# Substitutions in a nanobody against an IS1 family transposase

The target is an IS1 family transposase from Deinococcus.

Target sequence: MSTPAPAALVLECDEVCTCVTRHTRLLWIWLAMDRHSRRIVGCFMGARDEVSAFGVWESLPARYLDARCHTDGLAEYTSVVCGGLHVIGGTQHIERFNATLRLRVAHLVRRSLSFSRKQAHLELLIWMFIHRDNASLR

Starting nanobody, numbered sequentially along the chain: DVQLVESGGGVVQPGGSLRLSCVASGYTVSYWYHGWYRQAPGKEREKVAHIDTGGGTAYADSAKGRFTISRDESKNTVYLQMNSLRPEDTAAYYCRAADSYTDSFYWGQGTLVTVSS

The predicted pose of the binder on its target:
């Protein structure tokens, strides 16, 4: 009798547009969440394009590269998730996280008059939120 | 000791074909995730294709229909078959391996592909 295999890793992936930069360019936050632990395990910020889909994929720890991945139907995911591992739908947990993220980022940007709104500063804010949220999970 | 050695690059005319090889040592290729990446002068490194441990594959839009990633366990080698080559495919091509057990990544040194008349 073999020992039970560890539970297969499962991801939820989504992207969300958040506050514009000073130059009115949209910033898309691409996230991958471990479905079981609810921790964010991958993140990339950029445009809504294939480059960013690769970016979030490249941000993953190696153990997630064979994980089943739940996404919406955005075509860019077909370049990063193998067809046998790709499930359309079932992204409610990351969608809930994204709703909170958008609200928190908007509030922080709005209240910080010294914040330059440069992409690098916005990225720092987003990373701080992600790390705080991950640290609050058990 | 894990090593990845790419070969098979060279100069080819548009419309031509090349097969890149990534010979692995220190592990068995079918147990690890592999990707092919490329970097043209002055550009960011970009993924071209990958093959997961179960043999599933995914391709960048620029490679779909023209490139095929595969592996041969008997030779412990991962391949990238590149057909219908175009000048914009000119780049250094790199093999990348990932060991999910140790959360480790490994890169080869690269092989140069030049597509020009």
């Amino acid at each position: 009798m073999s020992t039970p295999a560890p539970a297969a890793l499962v991801l939820e992936c989504d992207e969300v547009c958040t506050c514009v930069t000073r130059h009115t360019r949209l910033l898309w936050i691409w996230l991958a969440m471990d479905r079981h632990s609810r921790r964010i395990v991958g993140c990339f910020m950029g445009a809504r394009d294939e480059v960013s889909a690769f970016g979030v994929w490249e941000s993953l720890p190696a153990r997630y590269l064979d994980a089943r991945c739940h996404t919406d139907g955005l075509a860019e995911y077909t370049s990063v998730v193998c067809g046998g591992l790709h499930v359309i739908g079932g992204t409610q947990h990351i969608e809930r996280f994204n709703a909170t993220l958008r609200l928190r980022v908007a509030h922080l940007v709005r209240r910080s008059l010294s914040f330059s709104r440069k992409q690098a500063h916005l990225e720092l804010l987003i990373w701080m939120f992600i790390h705080r949220d991950n640290a609050s999970l058990r | 000791d894990v090593q990845l050695v790419e070969s098979g690059g060279g100069v080819v005319q548009p419309g031509g074909s090349l097969r890149l090889s990534c010979v692995a040592s220190g592990y068995t290729v079918s147990y690890w995730y592999h990707g092919w990446y490329r970097q043209a002068p002055g550009k960011e490194r970009e993924k071209v294709a990958h093959i997961d441990t179960g043999g599933g594959t995914a391709y960048a839009d620029s490679a779909k229909g023209r490139f095929t990633i595969s592996r041969d366990e008997s030779k412990n080698t991962v391949y990238l078959q590149m057909n219908s080559l175009r000048p914009e495919d000119t780049a250094a091509y790199y093999c990348r391996a990932a060991d999910s057990y140790t959360d480790s990544f490994y890169w080869g040194q690269g092989t140069l592909v030049t597509v020009s008349s």

All structures and binding effects here are computed rather than measured, and may be mistaken.

## Round 1: D52I, S100G, S104G, F105E

Q: Any binding penalty from D52I, S100G, S104G and F105E together?

A: Yes, a large one is predicted. Binder Phe105 rests against target Ala62 and Leu65, whereas Glu105 finds no lasting contact. Binder Gly100 only grazes target Arg63, and Gly104 loses a faint contact. Binder Ile52 still meets target Cys82, but binder Tyr33 loses its hydrogen bond to target Trp57. Lost nonpolar packing and a floppier CDR3 may both contribute.

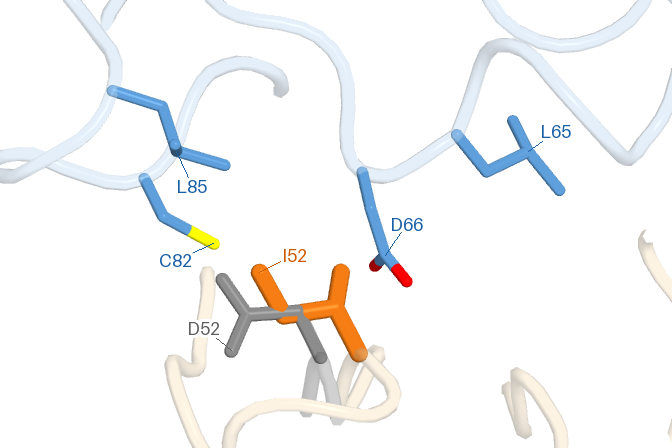
D52I, with the old side chain gray, the new one orange, and target Leu65, Asp66, Cys82 and Leu85 blue. The close-ups each come from a single predicted structure, whose polar contacts are dashed; the discussion ignores those that don't recur across predictions.

## Round 2: D103M

Q: Is D103M likely to strengthen binding?

A: No, it is predicted to weaken it greatly. Binder Asp103 forms a salt bridge with target Arg63 and hydrogen bonds to the backbone of target Ala62 and Arg63. Methionine cannot replace these, and the nanobody docks differently, with Met103 against target Val51 and Phe54. The carboxylate appears to anchor CDR3.

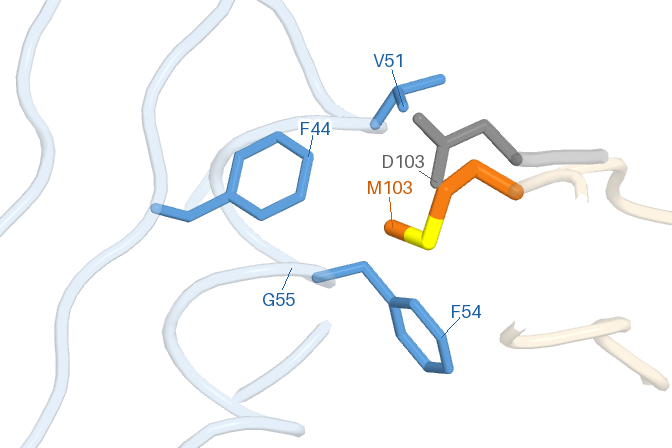
D103M near target Val51 and Phe54, with the old binder laid onto the new pose.

## Round 3: H50Q, D52M, A98N, S100D

Q: Should I prioritize H50Q, D52M, A98N and S100D when choosing which binders to make?

A: No, deprioritize the set; predicted binding falls sharply. In the parent sequence, binder His50 lies against target Trp57, Val80 and Cys82, and binder Ser100 against target Arg63. Losing the histidine ring may matter, but the variant cannot be placed reliably, so its contacts offer no explanation.

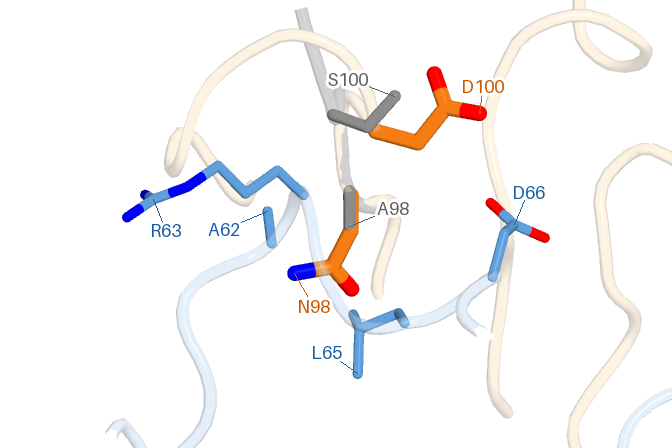
S100D and A98N near target Ala62, Arg63 and Leu65, with the variant laid onto the parent's pose.

## Round 4: G56S, A98L, D99S, F105I

Q: In short, what is the expected effect of G56S, A98L, D99S and F105I on binding?

A: They are expected to diminish it severely. Binder Gly56, Ala98 and Asp99 only brush the target, while Phe105 covers target Ala62 and Leu65. No dependable binding mode emerges for the variant. Branched side chains at 98 and 105 may fit that patch poorly, though neither is tested alone.

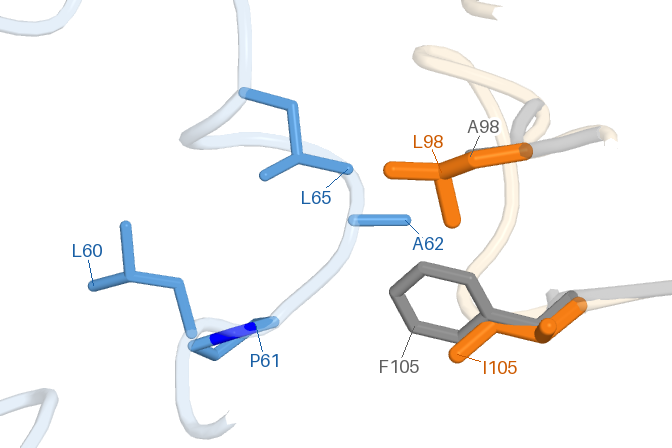
F105I and A98L near target Ala62 and Leu65, with the variant laid onto the parent's pose.

## Round 5: Y59H

Q: Thinking about Y59H for the binder. Worth it?

A: Probably, yes. A gain in binding is predicted. Tyr59, in CDR2, makes a backbone hydrogen bond to target Ser79, while His59 only skims target Phe54 and Ser79. However, binder His50 gains a hydrogen bond to the backbone of target Val80, and binder Lys64 switches its hydrogen bond from target Thr78 to Ser79. The smaller ring may let its neighbours settle better. Y59H joins the parent sequence.

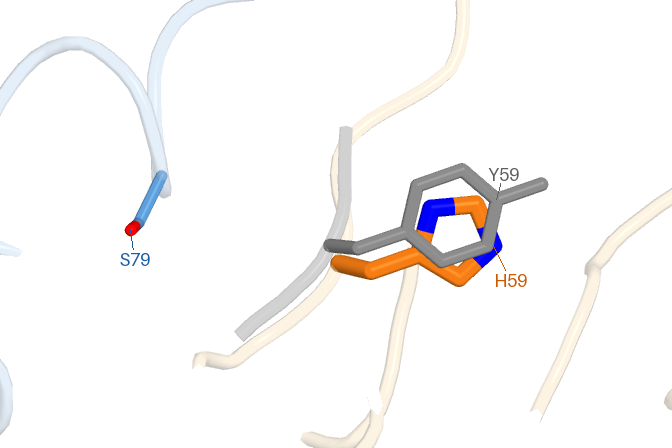
Y59H beside target Ser79.

## Round 6: T53M

Q: Any binding penalty from T53M?

A: Yes, a penalty is predicted. Binder Thr53, in CDR2, hydrogen bonds to target Asp66 through both backbone and side chain. Met53 keeps the backbone bond and the packing, so the missing hydroxyl, a good partner for a carboxylate, is the likely cost.

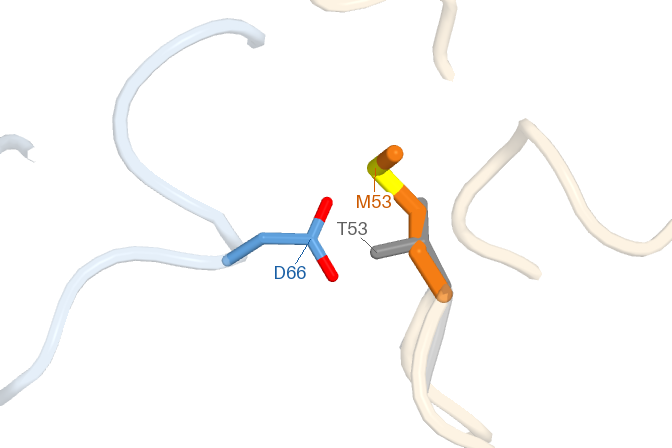
T53M beside target Asp66.

## Round 7: A58M

Q: Is A58M likely to strengthen binding?

A: No, computed binding is far weaker. Binder Ala58 lightly touches target Ser79, Val80 and Cys82, and Met58 presses against these and Val81. Meanwhile, binder His50 loses its packing against target Trp57 and Val80 and its hydrogen bond to the latter. The added bulk seems to displace a more valuable neighbour.

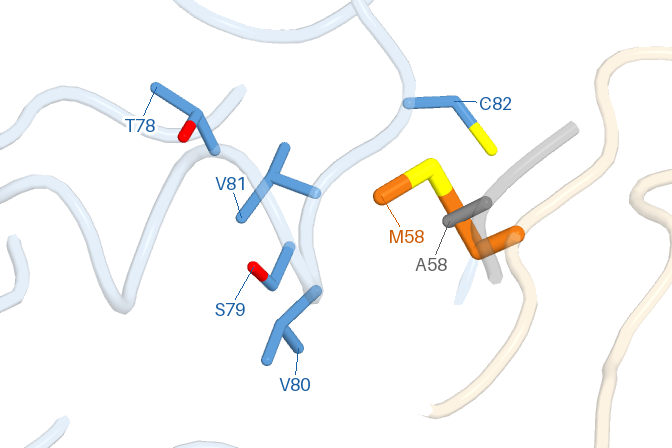
A58M beside target Ser79, Val80, Val81 and Cys82.

## Round 8: D103N

Q: Should I prioritize D103N?

A: No, deprioritize it; predicted binding drops steeply. Asparagine keeps the shape of binder Asp103 and can still hydrogen bond, but cannot form the salt bridge to target Arg63. The variant has no convincing placement, which suggests that the charge itself matters.

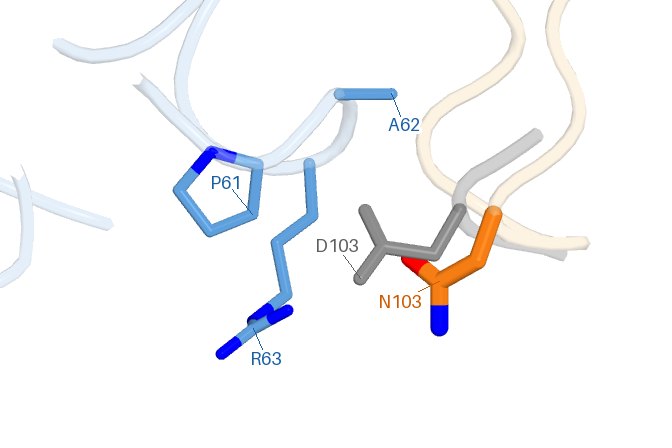
D103N near target Pro61, Ala62 and Arg63, with the variant laid onto the parent's pose.

## Round 9: R96K

Q: Briefly, what is the expected effect of R96K on binding?

A: It is expected to have essentially none. At the base of the binder's CDR3, arginine and lysine each form a salt bridge with target Glu58, so either positive group seems to serve. The parent sequence keeps Arg96.

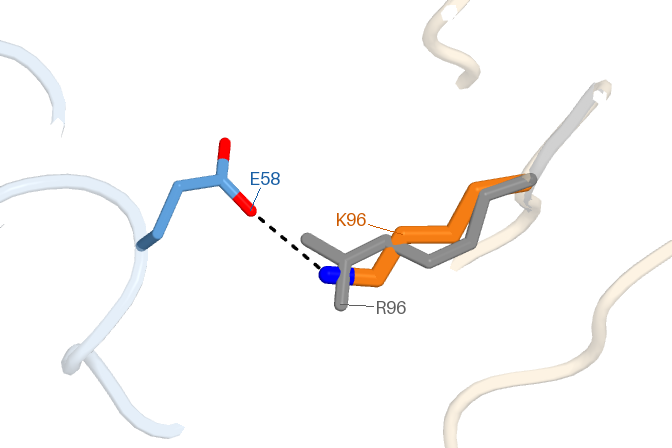
R96K beside target Glu58.

## Round 10: Y31D, W32Y, D52N, R96K

Q: Thinking about Y31D, W32Y, D52N and R96K together. Worth it?

A: Probably, yes; binding is predicted to rise. Binder positions 31 and 32 make no persistent target contact before or after, and Lys96 keeps the salt bridge to target Glu58. Binder Asn52 preserves packing against target Cys82 while removing a negative charge near target Asp66. Relieved repulsion is a plausible cause, although D52N is not isolated. All four substitutions enter the parent sequence.

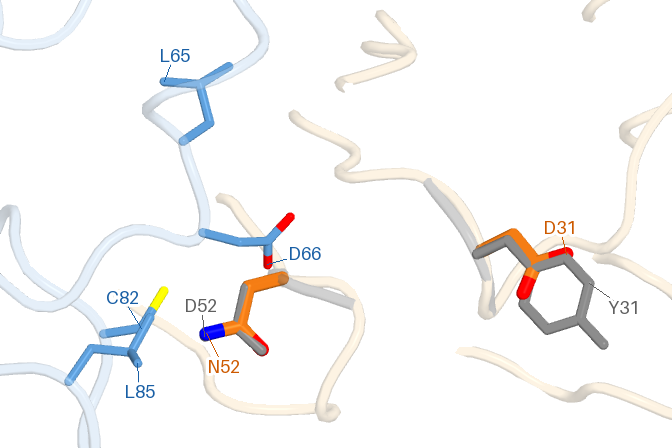
D52N and Y31D, shown with target Leu65, Asp66, Cys82 and Leu85.

## Round 11: D103N

Q: Any binding penalty from D103N in the updated parent sequence?

A: Yes, a penalty is again predicted. The nanobody adopts another orientation, with Asn103 against target Val51 instead of bonded to target Ala62 and Arg63. As in rounds 2 and 8, removing the charge appears to release the anchor.

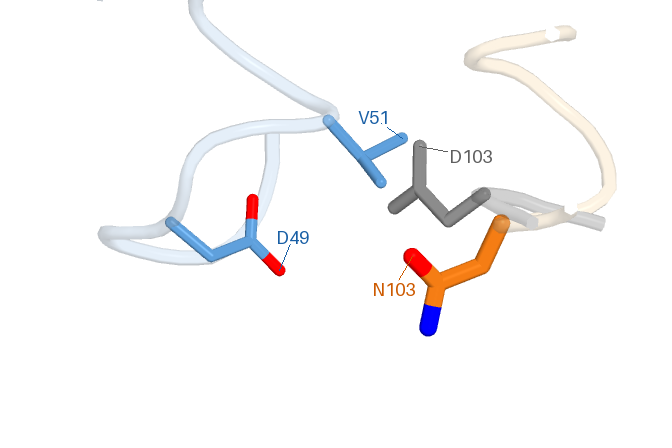
D103N near target Asp49 and Val51, with the old binder laid onto the new pose.

## Round 12: Y33D, G56S, T57S, F105R

Q: Are Y33D, G56S, T57S and F105R likely to strengthen binding?

A: No, they are predicted to weaken it greatly. Binder Tyr33 hydrogen bonds to target Trp57 and, with binder Phe105, covers target Leu65, while binder positions 56 and 57 are peripheral. Charges probably suit this nonpolar patch less than rings do, but the variant's placement is too uncertain to confirm that.

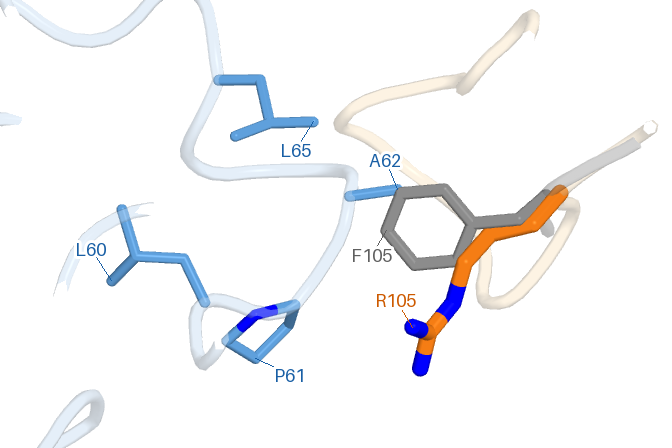
F105R near target Ala62 and Leu65, with the variant laid onto the parent's pose.

## Round 13: N52Y, D99R, S100I, D103G

Q: Should I prioritize a binder with N52Y, D99R, S100I and D103G?

A: No; modelled binding falls a long way. Binder positions 100 and 103 leave target Arg63 as the complex rearranges. Binder Tyr52 now meets target Trp57 and Leu65, Ile100 meets target Phe44, Phe54 and Gly55, and Arg99 has no stable partner. Losing Asp103 could be enough, judging by earlier rounds, though the other substitutions may contribute.

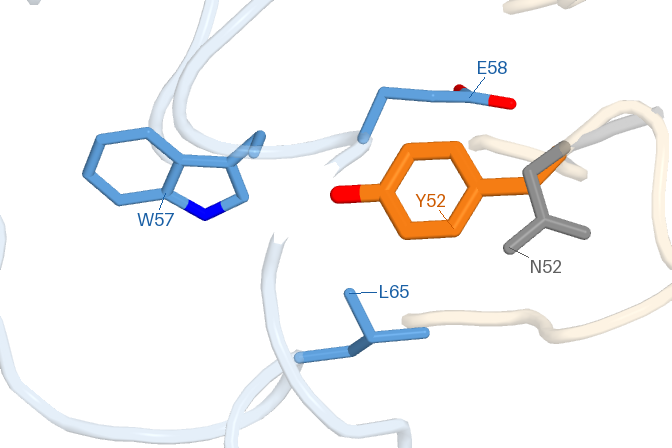
N52Y near target Trp57, Glu58 and Leu65, with the old binder laid onto the new pose.

## Round 14: Y33P, A58M, H59Y, K96R

Q: A short answer, please: what is the expected effect of Y33P, A58M, H59Y and K96R?

A: They are expected to diminish binding sharply. Binder Pro33 lacks the hydrogen bond to target Trp57, which Met58 now contacts. The nanobody shifts, separating its His50 from target Val80 and breaking the salt bridge from its Lys47 to target Glu58. Binder Arg96 keeps its own bridge, and H59Y undoes an earlier gain. The His50 losses echo round 7, but the blame cannot be apportioned.

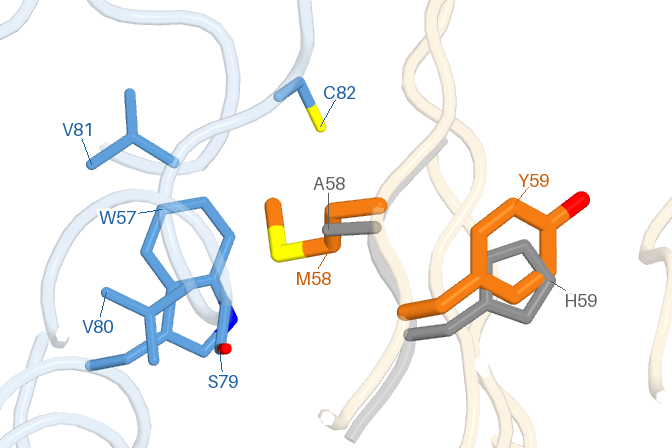
A58M and H59Y near target Trp57, Ser79, Val80 and Cys82.

## Round 15: G54F

Q: Thinking about G54F. Worth it?

A: Not for binding; no real change is expected. Binder Gly54 grazes target Asp66, and phenylalanine makes fuller contact. A nonpolar ring probably gains little against a carboxylate. The parent sequence keeps glycine.

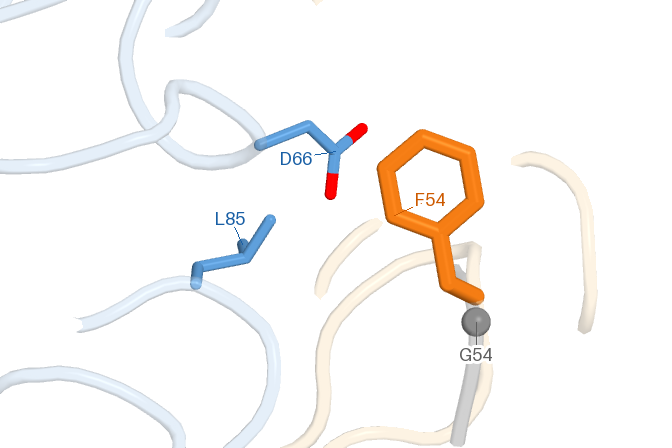
G54F near target Asp66 and Leu85.

## Round 16: S104N

Q: Any binding penalty from S104N?

A: None is predicted, and no bonus either. Serine and asparagine at this CDR3 position both only brush target Ala62, so little seems to depend on the choice. The parent sequence keeps serine.

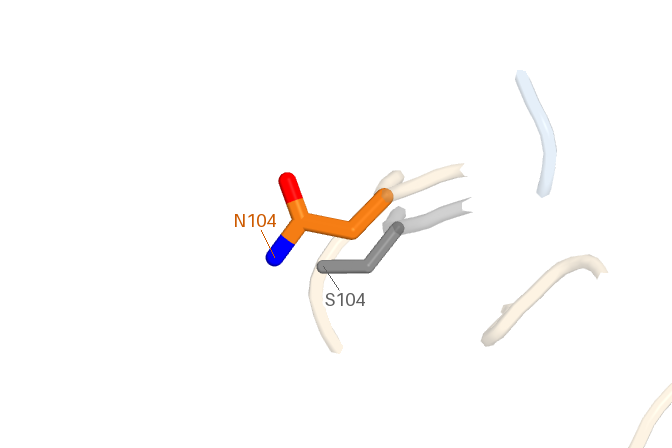
S104N, with no target residue close enough to be drawn.

## The resulting design

The best design comes from round 10. It carries Y31D, W32Y, D52N, Y59H and R96K and is predicted to bind better than the start, with moderate confidence in the modelled interface.

Final sequence: DVQLVESGGGVVQPGGSLRLSCVASGYTVSDYYHGWYRQAPGKEREKVAHINTGGGTAHADSAKGRFTISRDESKNTVYLQMNSLRPEDTAAYYCKAADSYTDSFYWGQGTLVTVSS

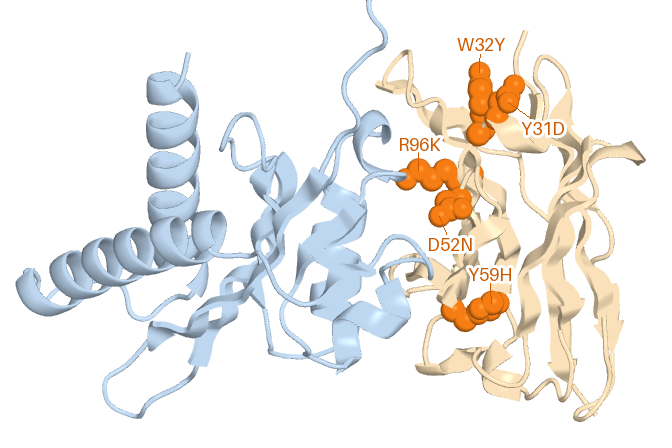
The final complex, with the target pale blue, the binder pale orange and side chains that differ from the start as orange spheres.

## What this target wants from a binder

The predictions favor aspartate at binder position 103, facing target Arg63, and a hydroxyl at 53, facing target Asp66. Either lysine or arginine at binder 96 pairs with target Glu58. They also favor histidine at binder 59 and a small residue at 58, apparently leaving binder His50 seated against target Trp57 and Val80.

Less directly, combined substitutions point to keeping binder Tyr33 and Phe105 over target Leu65, and to neutral asparagine at binder 52, near target Asp66. The changes tried alone at binder 54 and 104 make little predicted difference.

The predictions argue against neutralizing binder Asp103, adding bulk at 58 and, more tentatively, placing charges at 33 or 105.